Biochemist: The target is the high-potential iron-sulfur protein from Pseudomonadota.

Target sequence: MDSTPPPSTDSAVQDSSPAPSAESAAPAAPAKVSQASVQYQIQPKGEQKCGNCVNFIAESNTCKVVDGQISPEGWCTLWAQKA

Starting antibody Fv: VH: QVQLQESGPGLVKPSETLSLTCTVSGGSIDYGIFFWGWIRQPPGKGLEWIGSIYGGRNTYYNPSLKSRVTISVDTSKNQFSLKMNSMTAADTAVYYCARLQPFAAASPGSNLRIYISYWGQGTLVTVSS VL: QSALTQPPSVSGAPGQRVAISCTGSSANTGDGNNIHWYQQLPRTAPKLLIYGNSNRPSGVPDRFSGSQSGTSASLVITGLQPEDEADYFCQSFESDNKIFVFGTGTKVTVL

Structure prediction before any mutation:
């Protein structure tokens, strides 16, 4: 049934997202790179894996730089050890 | 707005080590998204990539310079650094630090590419006795 | 070591069109997203002008455009203006070894 969506970002934005202010418009975040462009694989490379990568976002199984869902046991060429 | 600023000596004696630091402001060094690099330009000449660092520890160097170059990051100061050993007069140049951005086109099969999204102001280093 | 070849200089009167070529091997210039361009105004640091052959960052005037065909990429400036007088560099990235390569540079003179 049709429902008036709250002013939120949880669906297609039919009530328009707020625009940033003109003077402080943040640059758009860079587009993420495809998994293929960085040779993403579902298995680790030695001890290197997404689960111990600086870019891994555990809450969502996503990556700061590589697009899409990723496995904590996966790996790509942009792997970097957590500090 | 992100800004990068080089610091270090403007004069280095032959055979000694150059040490430069790049301070990042208006944003933090984000250790997995961007590469951080050093580029140089002899006066009146073209640009030469020296090297890059990614994720705090993964370093990549111009093969012609790699035996004498070290790049490192200091997270506590939001800085990254260049050391270059065995300086000669041919190393006289403006040295730039830079933020390097991963890129791939949306089309399937595109390879990873990297371009330079921000440049420092540059610092002249003269190698002279 | 390989370089990307650019003409040393080009010139034009205000309002004219100039084009700068950037030529290398197919590994350096044959991919449609492999060439980036930088403008260096006199006595300043370079700044990004075009990335991925043809993408224009916010703030770059639309009279600057880029394209690629075969092993050659091109930067075109239409409606040439006095403030466009600068050096222009192309740049590629070799992904296997993560190597950056710059072009030889082109000086644009506005007559």
């Amino acid at each position: 049934m049709d429902s008036t969506p709250p002013p939120s970002t949880d669906s297609a934005v039919q009530d328009s997202s707020p625009a940033p202010s003109a003077e402080s418009a943040a640059p758009a975040a860079p587009a993420k790179v495809s998994q293929a462009s960085v040779q993403y694989q579902i298995q680790p490379k030695g001890e290197q894996k997404c689960g111990n990568c600086v870019n891994f976002i555990a809450e969502s199984n996503t990556c700061k730089v590589v697009d899409g869902q990723i496995s904590p046991e996966g790996w790509c060429t942009l792997w970097a050890q957590k500090a | 707005q992100v800004q990068l600023q080089e610091s270090g000596p403007g004069l280095v004696k032959p055979s000694e080590t150059l040490s430069l630091t790049c301070t990042v402001s208006g944003g933090s060094i984000d250790y997995g998204i961007f590469f951080w690099g050093w580029i140089r330009q002899p006066p009146g000449k073209g640009l030469e990539w020296i090297g890059s660092i990614y994720g705090g520890r993964n370093t990549y160097y111009n093969p012609s310079l790699k035996s004498r170059v070290t790049i490192s990051v200091d997270t506590s100061k939001n800085q990254f650094s260049l050391k270059m050993n065995s300086m000669t007069a041919a190393d006289t140049a403006v040295y730039y630090c830079a933020r390097l951005q991963p890129f791939a086109a949306a089309s399937p099969g595109s390879n990873l590419r990297i371009y330079i999204s921000y440049w420092g102001q540059g610092t002249l280093v003269t190698v002279s006795s | 070591q390989s370089a990307l070849t650019q003409p040393p200089s080009v010139s034009g009167a205000p309002g004219q069109r100039v084009a700068i070529s950037c030529t290398g091997s197919s590994a350096n210039t044959g991919d449609g997203n492999n060439i980036h361009w930088y403008q260096q105004l006199p006595r300043t640091a370079p700044k990004l002008l075009i990335y991925g052959n043809s993408n224009r960052p916010s703030g770059v005037p639309d009279r600057f455009s880029g394209s690629q065909s075969g092993t050659s990429a091109s930067l075109v400036i239409t409606g040439l203006q006095p403030e466009d007088e600068a050096d222009y560099f192309c740049q590629s990235f070799e992904s296997d070894n993560k190597i950056f390569v710059f072009g030889t540079g082109t000086k644009v003179t506005v007559l």

Structural biologist: All the structures and binding effects we discuss are predicted, not measured.

Biochemist: Numbering each chain sequentially, what happens with heavy G to S at position 32 and I to F at position 33?

Structural biologist: By the model, this candidate is less likely to bind than the starting design. Heavy S32 keeps a hydrogen bond to target N55, while F33 trades target K64 for P30 and V65. The antibody shifts, and heavy Q101 and P102 lose their packing on those same residues, so the ring may merely displace existing contacts.

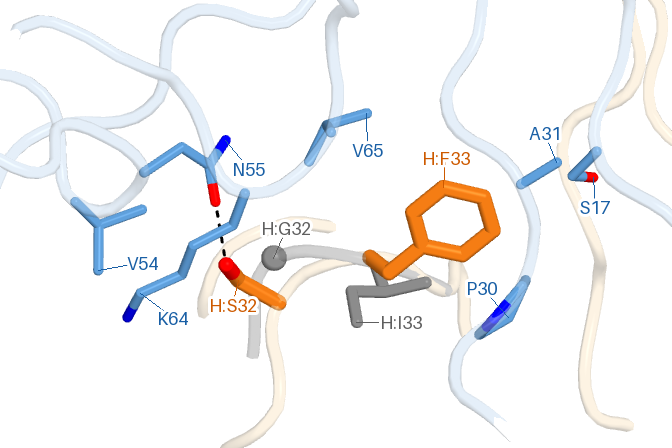
Heavy G32S and I33F near target P30, N55, K64 and V65, with old side chains gray, new ones orange and target residues blue. Dashes in these pictures mark polar contacts in a single prediction; a bond that most other predictions lack is treated as absent in the text.

Biochemist: What about heavy I to D at position 33 and Y to F at position 54?

Structural biologist: Binding is far less likely, and the model finds no reliable placement. Heavy I33 rests against target K64, while Y54 lies on target L78 and A80 and hydrogen-bonds to N55 and the L78 backbone. Phenylalanine lacks the hydroxyl, and aspartate replaces a greasy surface with charge; either could be responsible.

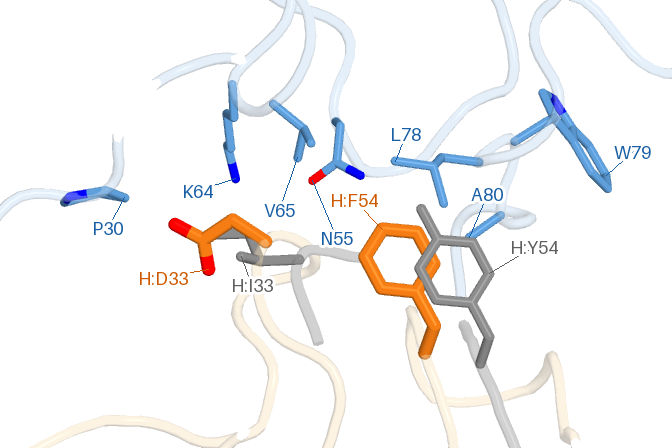
Heavy Y54F and I33D with target N55, K64, L78 and A80.

Biochemist: And heavy G to S at position 32, G to Q at position 55 and S to A at position 110?

Structural biologist: The model rates this far less likely to bind, with no dependable pose. In the starting design, the heavy G32 backbone bonds to target N55, G55 grazes target A80 and Q81, and S110 grazes target S34 and S37. Those contacts don't reveal the cause.

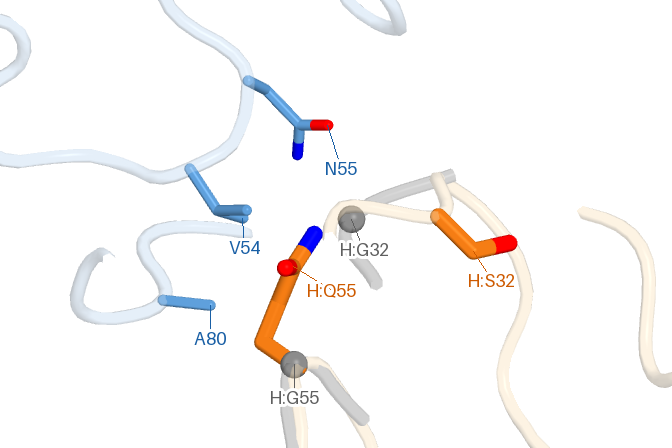
Heavy G55Q and G32S beside target V54, N55 and A80.

Biochemist: Next is heavy G to Q at position 55, G to V at position 56 and A to D at position 104.

Structural biologist: This one is more likely to bind, by the model, and becomes the current lead. Heavy A104 simply leans on target V33; D104 also packs against S34 and hydrogen-bonds to its backbone, its side chain and S37. A carboxylate suits such amide and hydroxyl donors. In the shifted pose, heavy Q55 reaches target V54 and A80 and bonds to N55, while V56 makes no lasting contact. Credit belongs to the set.

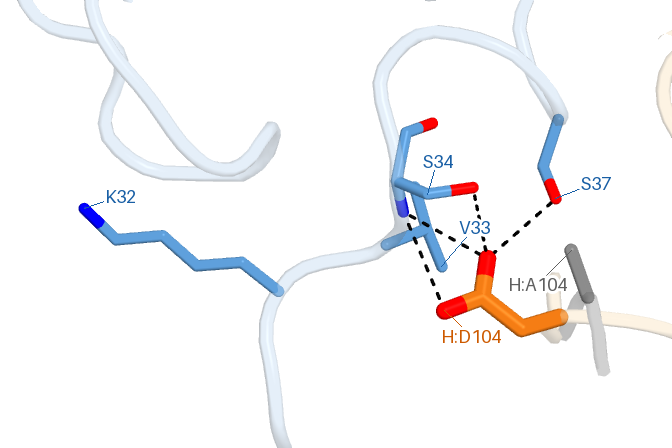
Heavy A104D with target K32, V33, S34 and S37.

Biochemist: From there, what about heavy D to A at position 104 and S to A at position 110?

Structural biologist: Predicted binding becomes far less likely. Heavy A104 only brushes target K32 and V33, and the bonds to S34 and S37 vanish. Heavy position 110 stays peripheral, though neighboring N111 loses its bond to target Q39. I suspect the missing carboxylate, but S110A also appears in an earlier setback.

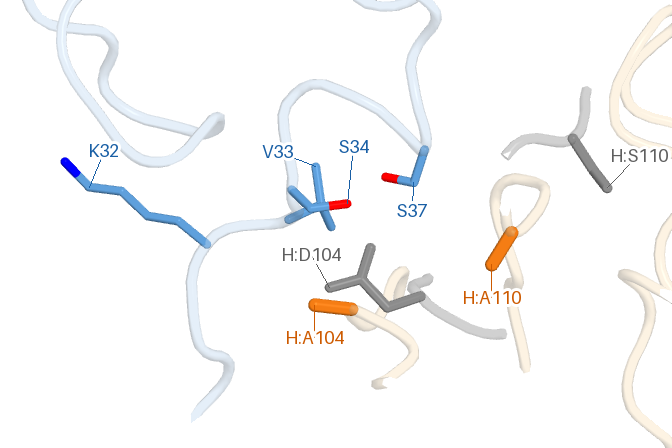
Heavy D104A and S110A near target K32, V33, S34 and S37.

Biochemist: Suppose heavy Y to G at position 54 comes with D to N at position 104.

Structural biologist: The model makes that far less likely to bind and cannot settle on a pose. Glycine removes the heavy-chain ring covering target L78 and A80. Asparagine keeps aspartate's shape but loses the charge facing target S34 and S37. With both patches altered, their costs can't be separated.

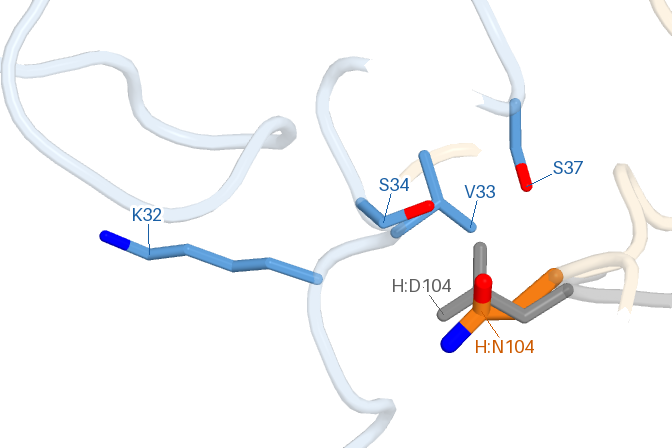
Heavy D104N beside target V33, S34 and S37.

Biochemist: How about heavy I to V at position 33 and Y to D at position 54?

Structural biologist: It is far less likely to bind, by the model, again without a trustworthy placement. In the current lead, heavy I33 sits against target V33, V65 and L78, which the shorter valine may reach poorly. Aspartate at heavy 54 would put charge against nonpolar target L78 and A80, a plausible mismatch.

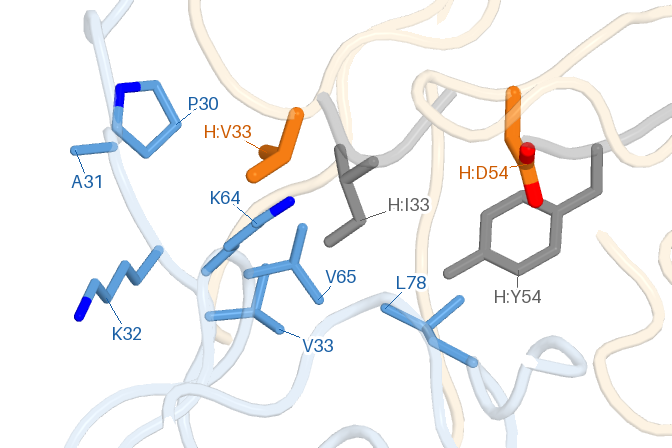
Heavy I33V and Y54D among target V33, V65 and L78.

Biochemist: Take heavy I to F at position 33 and L to E at position 112, plus light S to T at position 95.

Structural biologist: The prediction is far less likely binding, with the pose unresolved. Heavy L112 packs against target T77 and L78, where burying glutamate could be costly. However, heavy F33 also adds bulk where isoleucine meets target V33, V65 and L78. Light S95 only skims target Q39 and T77.

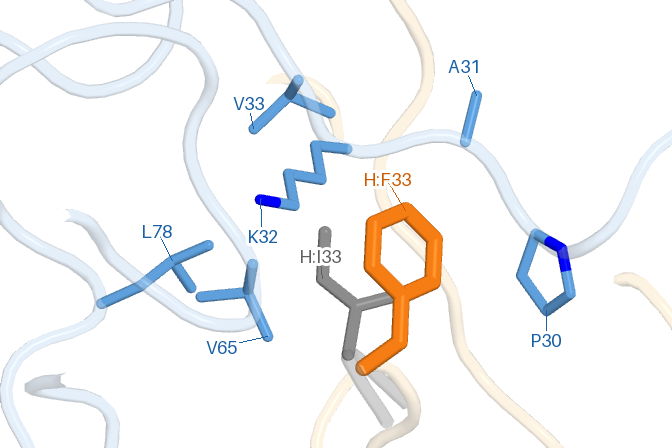
Heavy I33F near target P30, V33, V65 and L78.

Biochemist: What follows from heavy G to D at position 109 and light N to Q at position 34?

Structural biologist: The model finds it about as likely to bind, so the current lead stands. Heavy G109 just grazes target A36, and neither new residue holds a contact. As the pose moves, heavy Q101 gains a bond to the target P27 backbone and Y54 loses its bond to L78, changes that may offset each other.

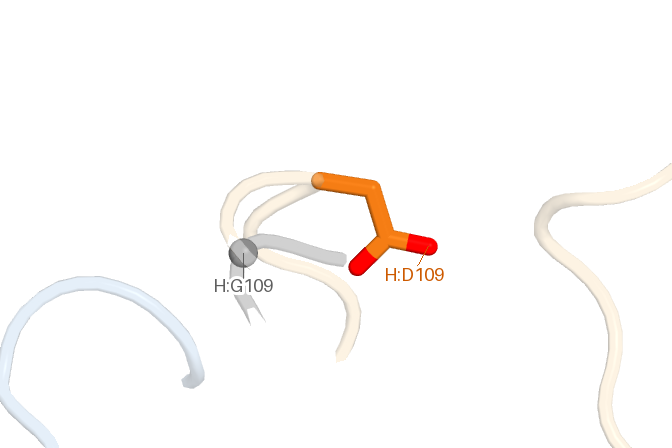
Heavy G109D, with no target residue close enough to draw.

Biochemist: And heavy G to S at position 32 with Y to F at position 115?

Structural biologist: Binding is more likely, by the model, and both substitutions join the current lead. Heavy G32 scarcely meets target V65, whereas S32 packs against K64. Heavy Y115 has no stable contact, but F115 rests on target P27, and aromatic rings pair well with proline. Light S58 gains a backbone bond to target A25, although heavy Y54 loses its bond to L78. Since S32 also appears in poorer candidates, its value may depend on context.

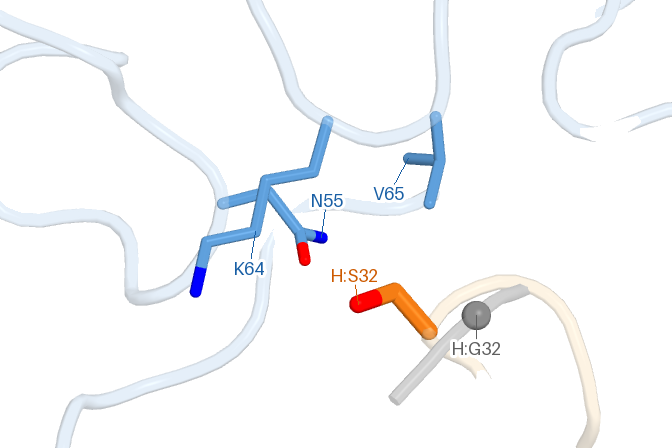
Heavy G32S with target N55, K64 and V65.

Biochemist: Now heavy I to F at position 33 with light K to M at position 98?

Structural biologist: That candidate is far less likely to bind, according to the model. Heavy F33 extends isoleucine's contact with target V65 to P30, A31 and K32. But light K98 donates a hydrogen bond to the target T77 backbone, which methionine cannot do, and M98 falls out of contact. In the shifted pose, heavy Q55 and N58 also lose bonds to target N55 and Q81.

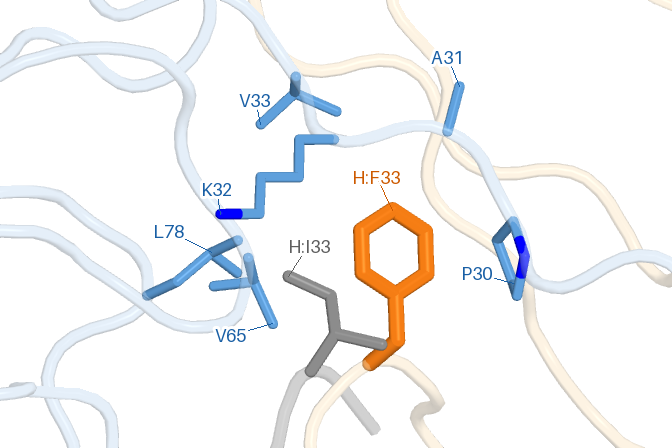
Heavy I33F against target P30, A31, K32 and V65.

Biochemist: What if heavy I to F at position 33 comes with heavy Y to D at position 31?

Structural biologist: By the model, this is more likely to bind, and it becomes the current lead. Heavy Y31 only brushes target A29 and A31, and D31 has no lasting contact. Heavy F33 again spans target P30, A31, K32 and V65, while S32 bonds to target N55 and Y118 meets P27. The ring has the same partners as in the previous candidate, suggesting that losing light K98 hurts there, though D31 could be helping here.

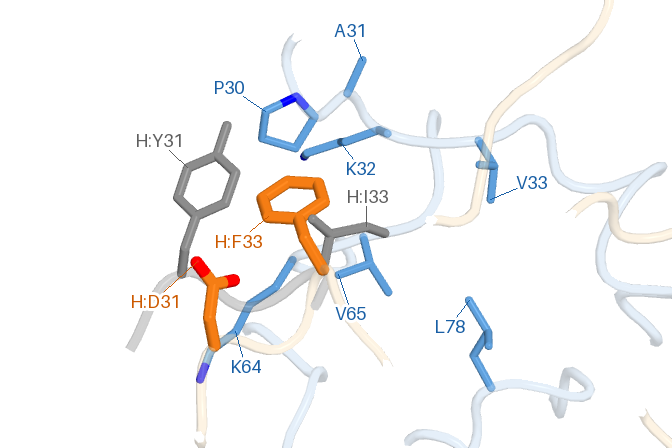
Heavy I33F and Y31D near target P30, A31, K32 and V65.

Biochemist: What about heavy S to G at position 110 and light S to V at position 58?

Structural biologist: The model judges it less likely to bind. Either residue at heavy 110 just skims target A36, S37 and Q39. The backbone bond from light 58 slips from target A26 to A25, and heavy S32 loses its bond to target N55. Glycine might loosen the loop, but the contacts offer no clear explanation.

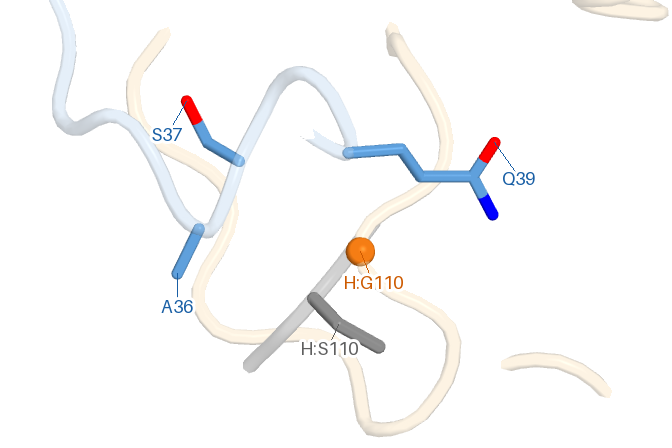
Heavy S110G beside target A36, S37 and Q39.

Biochemist: Then heavy Q to P at position 101, S to G at position 110 and N to D at position 111?

Structural biologist: Modelled binding is far less likely, and no convincing pose emerges. Heavy Q101 hydrogen-bonds to the target A28 backbone; proline has no donor and restricts the loop. Heavy S110 and N111 only graze the area around target S37 and Q39, but changing their flexibility and charge could also contribute.

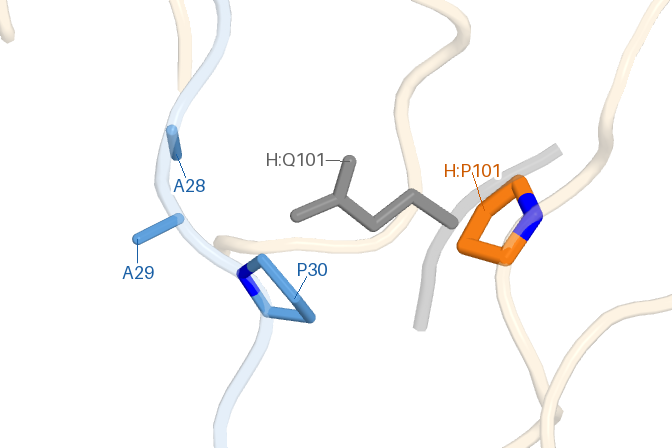
Heavy Q101P near target A28, A29 and P30.

Biochemist: How do heavy F to L at position 33 and D to P at position 104 fare?

Structural biologist: Together they are far less likely to bind, by the model. Heavy L33 keeps target P30 and V65 but loses A31 and K32. Heavy P104 rests on target A31, giving up aspartate's bonds to S34 and S37, and light K98 loses target T77. Extra packing by heavy L112 on target V33 and V38 apparently cannot compensate.

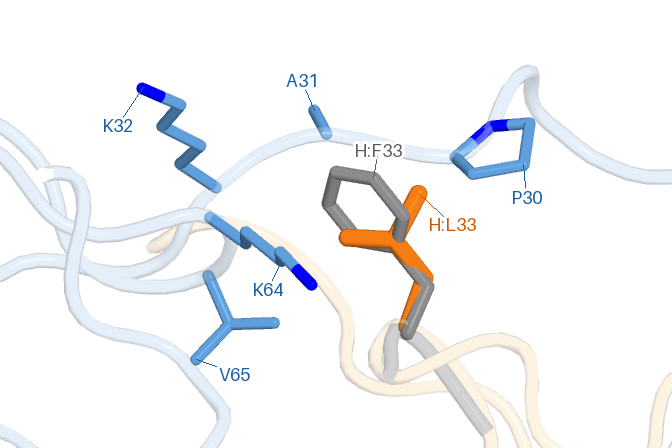
Heavy F33L with target P30, A31, K32 and V65.

Biochemist: And heavy F to Y at position 34 with light S to D at position 58?

Structural biologist: The model leaves it about equally likely to bind, so neither is kept. Heavy Y34 rests on target P30 just as phenylalanine does, and light D58 preserves the backbone bond to target A26. A retained ring and a contact made through the main chain plausibly explain the tolerance.

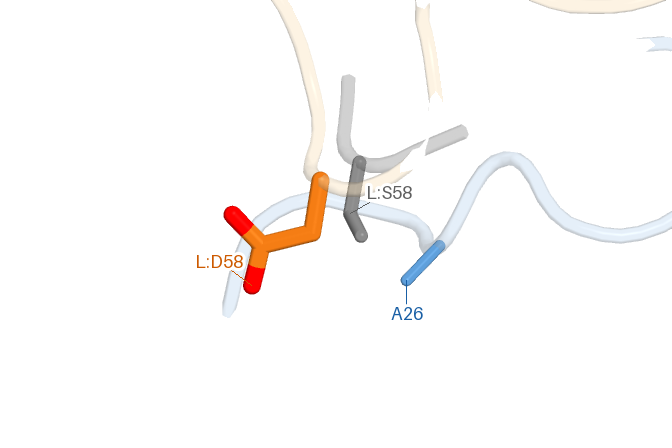
Light S58D beside target A26.

Biochemist: Which design is best overall?

Structural biologist: The current lead, carrying heavy Y31D, G32S, I33F, G55Q, G56V, A104D and Y115F. It has a confidently predicted interface and is far more likely to bind than the start, by the model.

Its sequence: VH: QVQLQESGPGLVKPSETLSLTCTVSGGSIDDSFFFWGWIRQPPGKGLEWIGSIYQVRNTYYNPSLKSRVTISVDTSKNQFSLKMNSMTAADTAVYYCARLQPFDAASPGSNLRIFISYWGQGTLVTVSS VL: QSALTQPPSVSGAPGQRVAISCTGSSANTGDGNNIHWYQQLPRTAPKLLIYGNSNRPSGVPDRFSGSQSGTSASLVITGLQPEDEADYFCQSFESDNKIFVFGTGTKVTVL

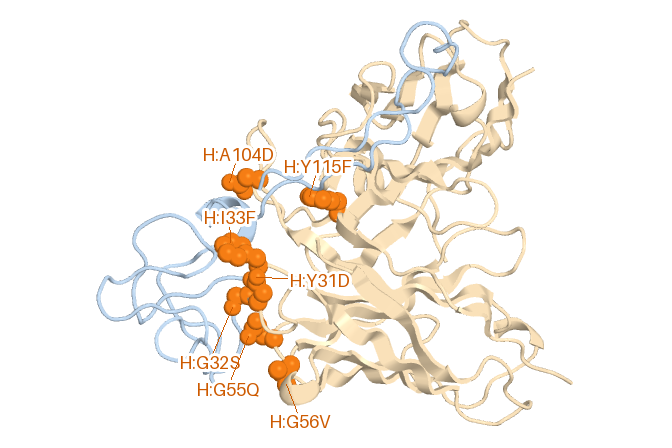
The whole final complex, with the target pale blue, the antibody pale orange and side chains differing from the start as orange spheres.

Biochemist: What does this target want from a binder?

Structural biologist: The predictions favor aromatic rings on its nonpolar patches: heavy F33 and F34 around target P30, F35 and Y54 on target L78, and Y118 on target P27. They favor aspartate at heavy 104 facing target S34 and S37, small polar heavy S32 beside target N55, and heavy Q55 reaching target V54 and A80. Heavy N58, Q101 and L112 and light S58 and K98 supply hydrogen bonds to the target's exposed backbone.

They disfavor replacing heavy Y54, D104 or light K98, putting acids at heavy 33 or 112, and introducing proline at heavy 101 or glycine or alanine at heavy 110. Every substitution comes with others, so these preferences are inferences from combinations.